# Mutational analysis of a minibinder against a Fervidobacterium Fe2+/Zn2+ uptake regulation protein

Target sequence: MRMTRNREQVYKEIINSPVPLTAYEVSKRLKDMSLTTVYRALEYLYQTGYLKRFSLDNYTYYYSSSVHRHFFRCVECGRLFPIDECHMHDYEKYLSEHFKFKIQEHFVLFSGLCEDCHKKKS

Starting binder sequence: GESLLEKVDAALEEAKRAGLPAGDVVFLLVAILEENPEEVEKEVKEKIAEAAKKNPEGIIRFLEKRKEEMPEEYRKIYEQVIEEIKRRAQ

Backbone model:
């Protein structure tokens, strides 16, 4: 299915971000695009499989379906960090063999203190 | 053509269908008010406050932050919406 120009612009903002973005954050990056247009583009991209999403703190965060990442959230400063490494393969193999599951996907979001914030507490 | 209330009701239905959390719903509705700054009505403010009722403190914090980022001419919209959310939380 061919994407409109607005949908393509929104998609590019998401895939160029190392961390998930909310509709508000996308709208700040696309100054000439109305907030309602950004919202509708994100929902279209989610519904058609270009993006994944999760809810955190009353808001939806969107990220690319095409790159497998985990994320870390600092509970003190609120920053999101990407984790590009995935070490889940052996654990998923264990789960499949032990519980007879067919695992198709996983999502990992860690919460804690980032380097800057836990140094301040020490 | 389409009235402010009709735009608000349509956005509410879309957000409900998508299962969006309260902050996104409030964000979307306030964005509609920003596009129609001279048409803010009591019923629209009440619908926004109803959408925020499950977590008014968190949503107020977001609206206060966005108010500080907006041009002066839009600040009254935020103040009115925040006040209505506070009133309904009592």
């Amino acid at each position: 299915m061919r994407m409109t120009r607005n949908r393509e612009q929104v998609y590019k903002e998401i895939i160029n971000s190392p961390v998930p973005l909310t509709a508000y954050e996308v709208s700040k990056r696309l100054k000439d695009m109305s907030l309602t247009t950004v919202y509708r583009a994100l929902e279209y991209l989610y519904q058609t499989g270009y993006l994944k999403r999760f809810s955190l703190d009353n808001y939806t965060y969107y990220y690319s379906s095409s790159v497998h990442r985990h994320f870390f959230r600092c509970v003190e400063c609120g920053r999101l960090f990407p984790i590009d490494e995935c070490h889940m393969h052996d654990y998923e193999k264990y789960l499949s063999e032990h519980f007879k599951f067919k695992i198709q996907e996983h999502f990992v979001l860690f919460s804690g203190l980032c380097e800057d914030c836990h140094k301040k507490k020490s | 053509g389409e009235s402010l209330l009709e735009k608000v009701d349509a956005a509410l239905e879309e957000a409900k269908r998508a299962g969006l959390p309260a902050g996104d719903v409030v964000f979307l509705l306030v964005a509609i008010l920003e596009e129609n700054p001279e048409e803010v009505e009591k019923e629209v403010k009440e619908k926004i406050a109803e959408a925020a009722k499950k977590n008014p403190e968190g949503i107020i914090r977001f609206l206060e932050k966005r108010k500080e980022e907006m041009p002066e001419e839009y600040r009254k919209i935020y103040e009115q919406v925040i006040e209505e959310i506070k009133r309904r939380a009592q």

All structures and binding effects described here were computed and would need confirmation by experiment.

1. The first variant put alanine in place of the binder's Arg61, a helix 4 residue with no steady target contact. Predicted binding stayed put, and the starting design remained the running best. Alanine made no contact either.

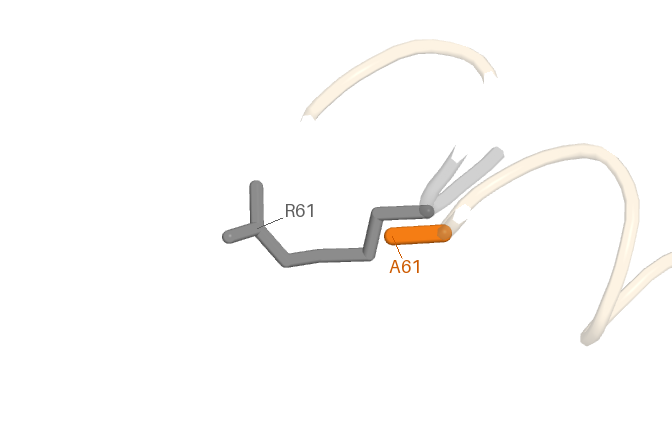
Alanine in place of Arg61, with the old side chain gray and the new one orange; target residues, blue in these views, are too distant to appear. These views use one predicted model apiece and draw its polar contacts as dashes; the discussion ignores those that don't recur across predictions.

2. Four mutations came together: threonine in place of Ala15, lysine in place of Pro21, asparagine in place of Glu35 and glutamate in place of Asn55. Pro21 had rested against target Asn58 and Tyr59, Asn55 against Asn58, and Glu35 lightly against Thr36; Ala15 had no steady contact. Introducing them sharply lowered predicted binding. No reliable bound arrangement emerged, and no single mutation could be blamed.

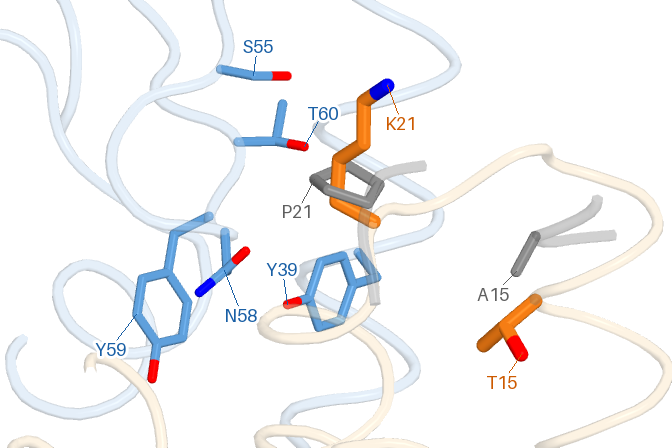
Lysine in place of Pro21 and threonine in place of Ala15, with target Tyr39, Asn58 and Tyr59.

3. Valine was tried in place of Ile32, a helix 2 residue without steady target contact. This was a predicted upgrade to binding and became the running best. Valine grazed target Thr36, and binder Phe27 gained packing against Tyr39. The smaller side chain may have let the helix settle more closely.

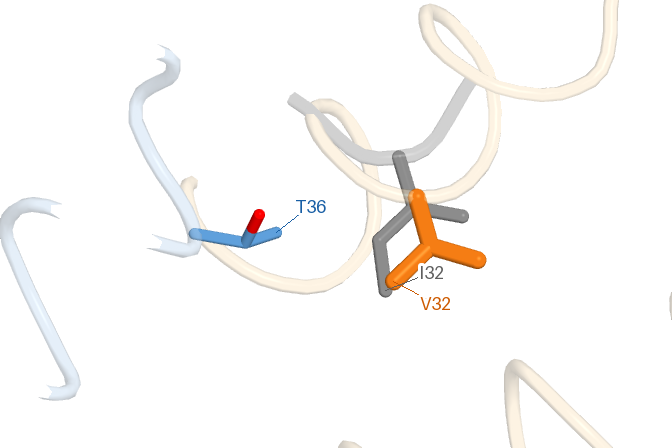
Valine in place of Ile32, with target Thr36.

4. Tyrosine went in place of Arg66, which lay against target Tyr24 from helix 4. If this mutation were made, binding would probably be severely compromised. Tyrosine still met Tyr24, but the binder lost Phe27's packing on target Tyr39 and hydrogen bonds to Tyr39 and Thr36. The rigid ring may have shifted the neighbouring helix 2.

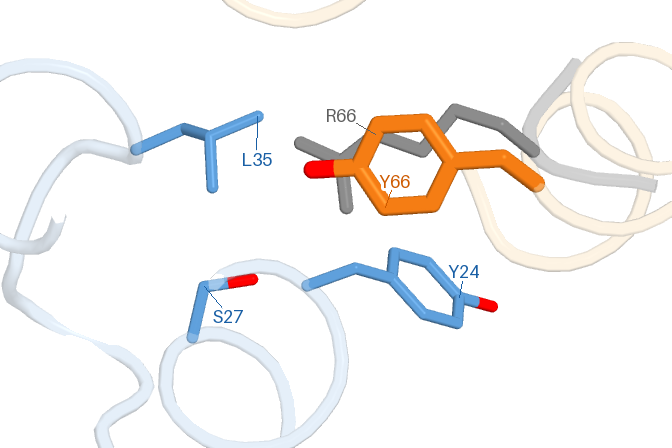
Tyrosine in place of Arg66, with target Tyr24, Ser27 and Leu35.

5. Phenylalanine was put in place of Glu69, which packed against and hydrogen-bonded to target Tyr24 and formed a salt bridge with Lys28. Predicted binding went down steeply. The ring only brushed Tyr24 and could supply neither polar interaction, which likely explained the loss.

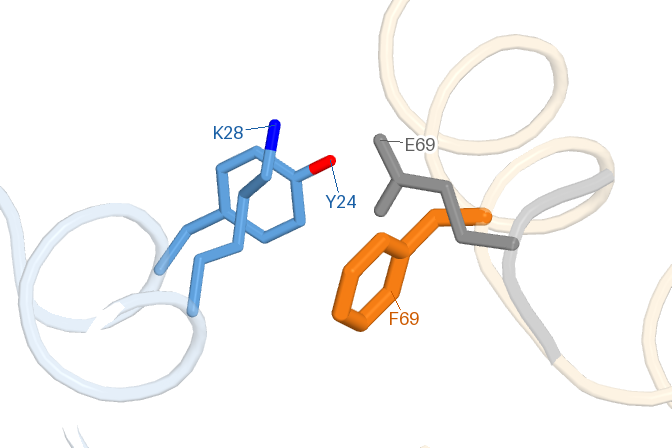
Phenylalanine in place of Glu69, with target Tyr24 and Lys28.

6. This variant combined proline in place of Leu20, serine in place of Asp24, lysine in place of Glu35 and aspartate in place of Phe62. On the target, Leu20 had touched Tyr39, and Phe62 both Tyr24 and Tyr59; Asp24 had hydrogen-bonded to Tyr39, Asn58 and Thr60, and Glu35 to Thr36. Introducing the set greatly reduced predicted binding. No dependable complex was obtained, plausibly because several anchors changed at once.

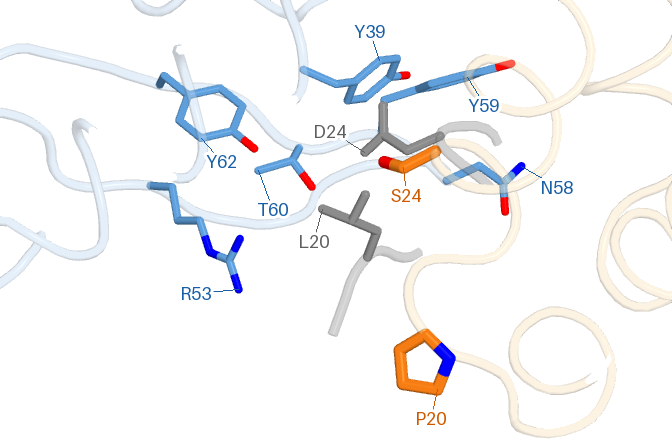
Serine in place of Asp24 and proline in place of Leu20, overlaid on the earlier design's pose, with target Tyr39, Asn58, Tyr59 and Thr60.

7. Histidine was tried in place of Asn55, a loop residue resting against target Asn58. It counted as an upgrade in predicted binding and was carried forward with Val32. Histidine kept the packing and added a hydrogen bond to Asn58, suggesting that a polar ring suited this amide.

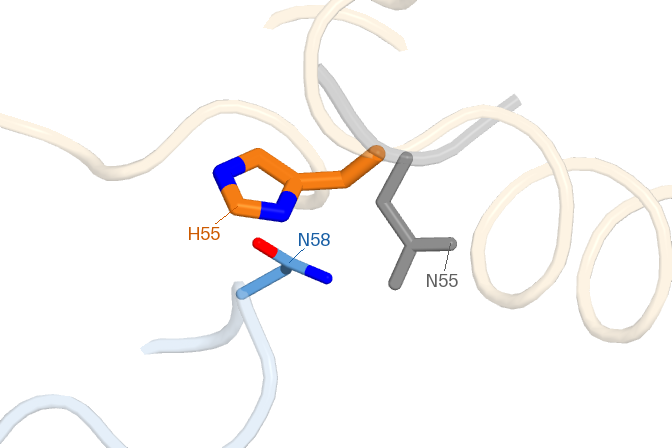
Histidine in place of Asn55, with target Asn58.

8. Arginine went in place of Lys86, in helix 5 and without steady target contact. With this mutation, binding would probably be untouched, so the running best stood. Arginine preserved the charge and likewise stayed off the target.

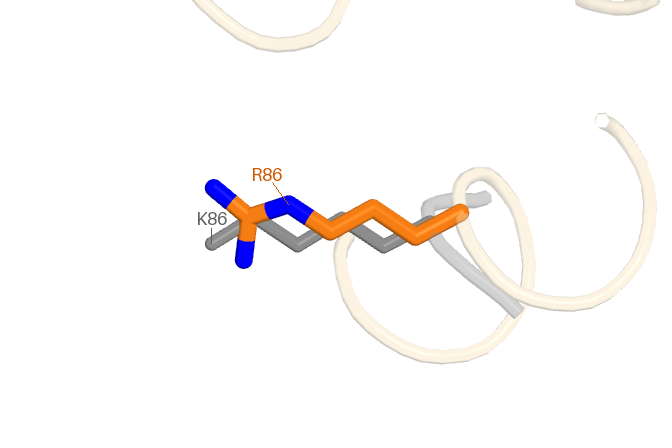
Arginine in place of Lys86, with no target residue close enough to draw.

9. Alanine in place of Arg61, which still lacked steady target contact, was tried again on the running best. Computed binding held level, and the mutation was not kept. Alanine again made no contact.

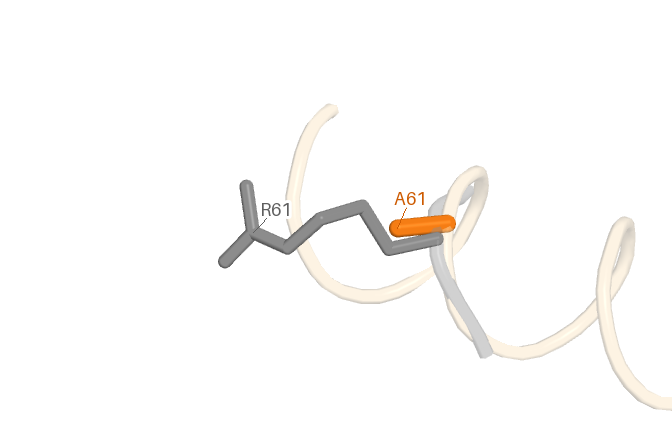
Alanine in place of Arg61, with no target residue close enough to draw.

10. The next variant carried proline in place of Glu14, glycine in place of Ala31, tryptophan in place of Glu35 and glutamine in place of Ile59. On the target, these had respectively formed a salt bridge with Arg40, packed against Leu35, hydrogen-bonded to Thr36 and grazed Tyr59. Introducing them lowered predicted binding considerably. Pro14 packed against target Thr36, Tyr39 and Arg40, Trp35 met Ser34, and Gln59 hydrogen-bonded to Tyr59, but Gly31 lost contact and two hydrogen bonds to target Asn58 disappeared. Proline and glycine may also have weakened their helices, although no mutation was isolated.

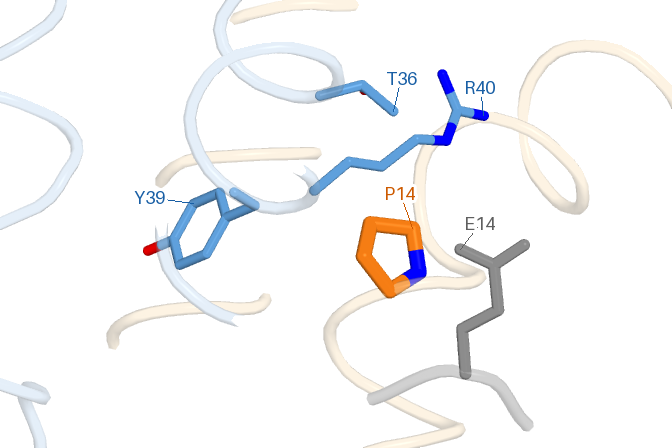
Proline in place of Glu14, with target Thr36, Tyr39 and Arg40.

11. Leucine was put in place of the binder's Ile59, which only skimmed target Tyr59 from helix 4. This amounted to a major downgrade in predicted binding. Leucine packed more fully against Tyr59, so the contacts did not explain the result.

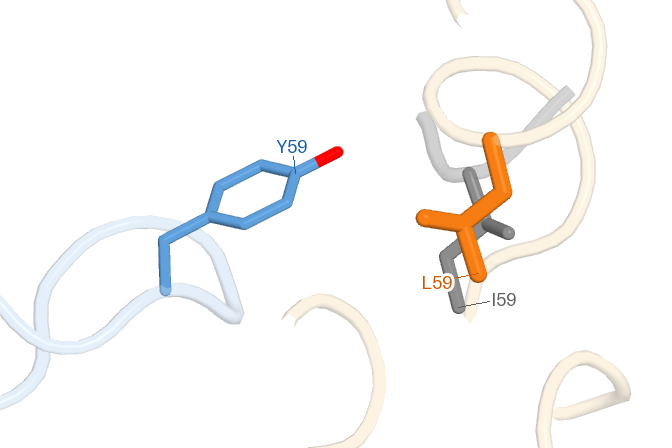
Leucine in place of Ile59, with target Tyr59.

12. Asparagine went in place of Leu20, a loop residue lying against target Tyr39. Were this mutation made, binding would probably be much weaker. Asparagine only brushed target Tyr39, Thr60 and Tyr62; a short polar amide presumably covered the aromatic surface less well than leucine.

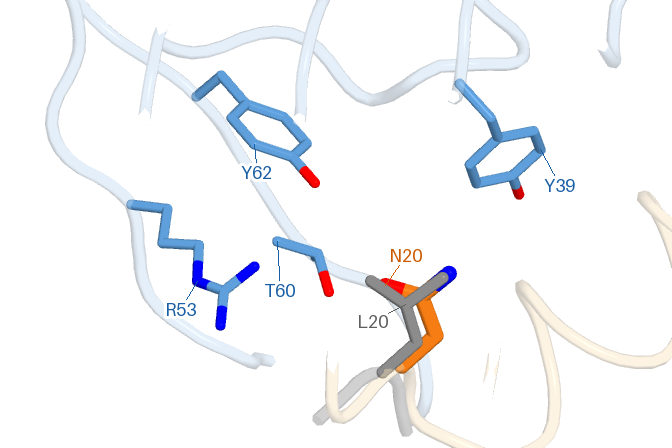
Asparagine in place of Leu20, with target Tyr39, Thr60 and Tyr62.

13. Methionine was tried in place of Ile59, the binder residue grazing target Tyr59. Predicted binding fell markedly. Methionine packed against target Asn58 instead, and contacts gained elsewhere left the decline unexplained. Since leucine and the glutamine-containing variant also fared poorly, isoleucine's β-branched shape may have mattered to the binder's own packing.

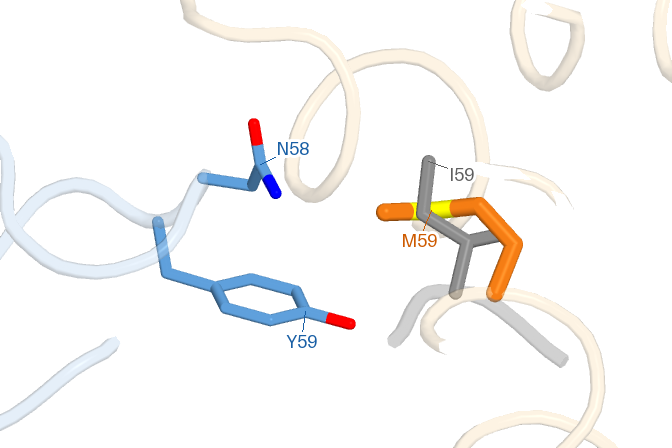
Methionine in place of Ile59, with target Asn58 and Tyr59.

14. Leucine in place of Ala18 was combined with glutamine in place of Leu20, arginine in place of Leu28 and glutamine in place of Arg66. Ala18 had touched target Glu43 and made a backbone hydrogen bond to Arg53; both leucines had met Tyr39, Leu28 also Thr36; and Arg66 had grazed Tyr24. Introducing these greatly lowered predicted binding. Leu18 lost contact, Gln20 only skimmed Tyr39, and Arg28 kept Tyr39 alone. Gln66 hydrogen-bonded to Tyr24 while binder Glu69 ceased to. Poorer hydrophobic cover of Tyr39 was one possible cause among several.

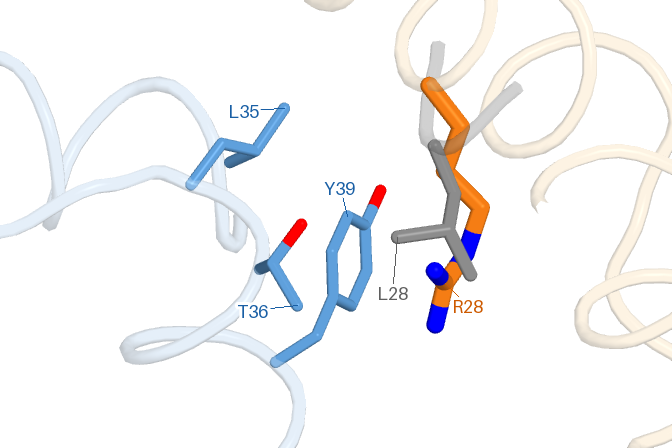
Arginine in place of Leu28, with target Leu35, Thr36 and Tyr39.

15. This variant had serine in place of Ala18, leucine in place of Phe27, alanine in place of Gly58 and leucine in place of Arg88. Ala18 had contacted target Glu43 and Arg53, and Phe27 target Tyr24, Leu35 and Tyr39; the others had no steady contact. The set was a predicted upgrade and became the running best. Ser18 hydrogen-bonded to Glu43 and kept the Arg53 bond, Leu27 met only Leu35, Ala58 grazed target Asn58, and Leu88 stayed clear. Binder Glu14 lost its salt bridge and His55 its hydrogen bond. Serine's hydroxyl or alanine's preference for helices may have helped, but neither was tested alone.

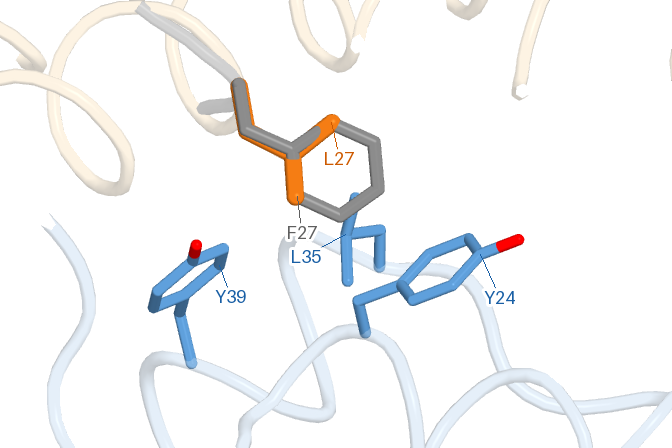
Leucine in place of Phe27, with target Tyr24, Leu35 and Tyr39.

16. Isoleucine went in place of Pro21, the loop residue against target Asn58 and Tyr59. If it were adopted, binding would probably be badly compromised. Isoleucine kept both contacts and reached target Ser55, but binder Asp24 lost its backbone hydrogen bond to Asn58. Proline's rigidity may have positioned that backbone, consistent with the poor result of the variant carrying lysine here.

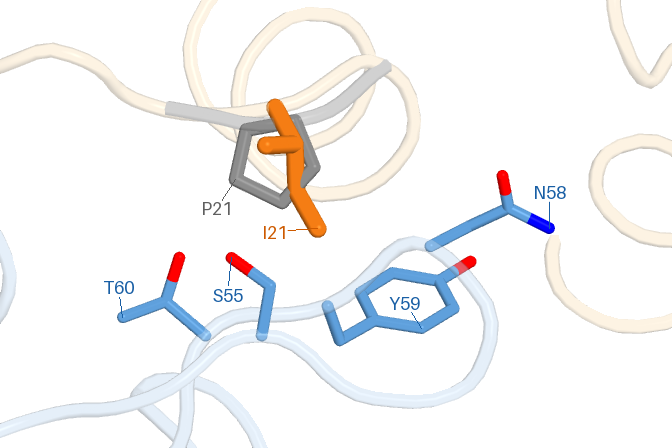
Isoleucine in place of Pro21, with target Ser55, Asn58, Tyr59 and Thr60.

The best design overall was variant 15, carrying Ser18, Leu27, Val32, His55, Ala58 and Leu88. Its interface was confidently modelled, and its predicted binding was far better than that of the start.

Final binder sequence: GESLLEKVDAALEEAKRSGLPAGDVVLLLVAVLEENPEEVEKEVKEKIAEAAKKHPEAIIRFLEKRKEEMPEEYRKIYEQVIEEIKRLAQ

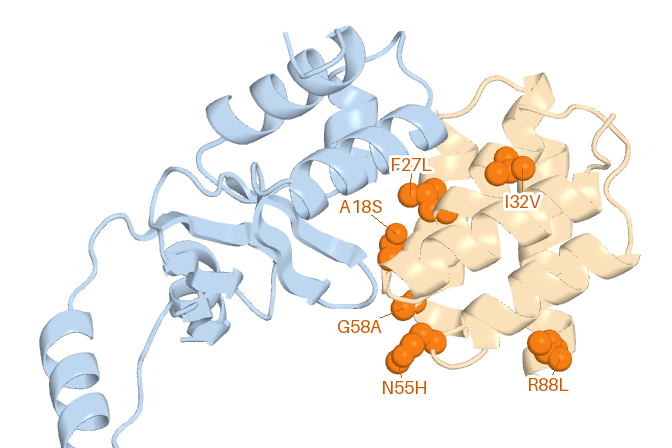
The final complex, with the target pale blue, the binder pale orange and side chains differing from the start as orange spheres.

The predictions favored a binder that covered target Leu35, Thr36 and Tyr39 with aliphatic side chains, here Leu20, Leu27, Leu28 and Ala31, with a compact valine at binder position 32. At target Asn58 to Thr60, they favored Pro21, backbone hydrogen bonds from Gly23 and Asp24, the Asp24 carboxylate, and His55. Target Tyr24 and Lys28 were best met by the acidic Glu69, alongside packing on Tyr24 from Phe62, Lys65 and Arg66. Small polar Ser18 suited target Glu43 and Glu35 bonded to target Ser34 and Thr36, although neither was varied alone.

The predictions disfavored aromatic rings at binder positions 66 and 69, a polar residue at 20, and the replacements tried for Pro21 and Ile59, even where these added contacts. The mutations at binder positions 61 and 86, away from the interface, made little difference.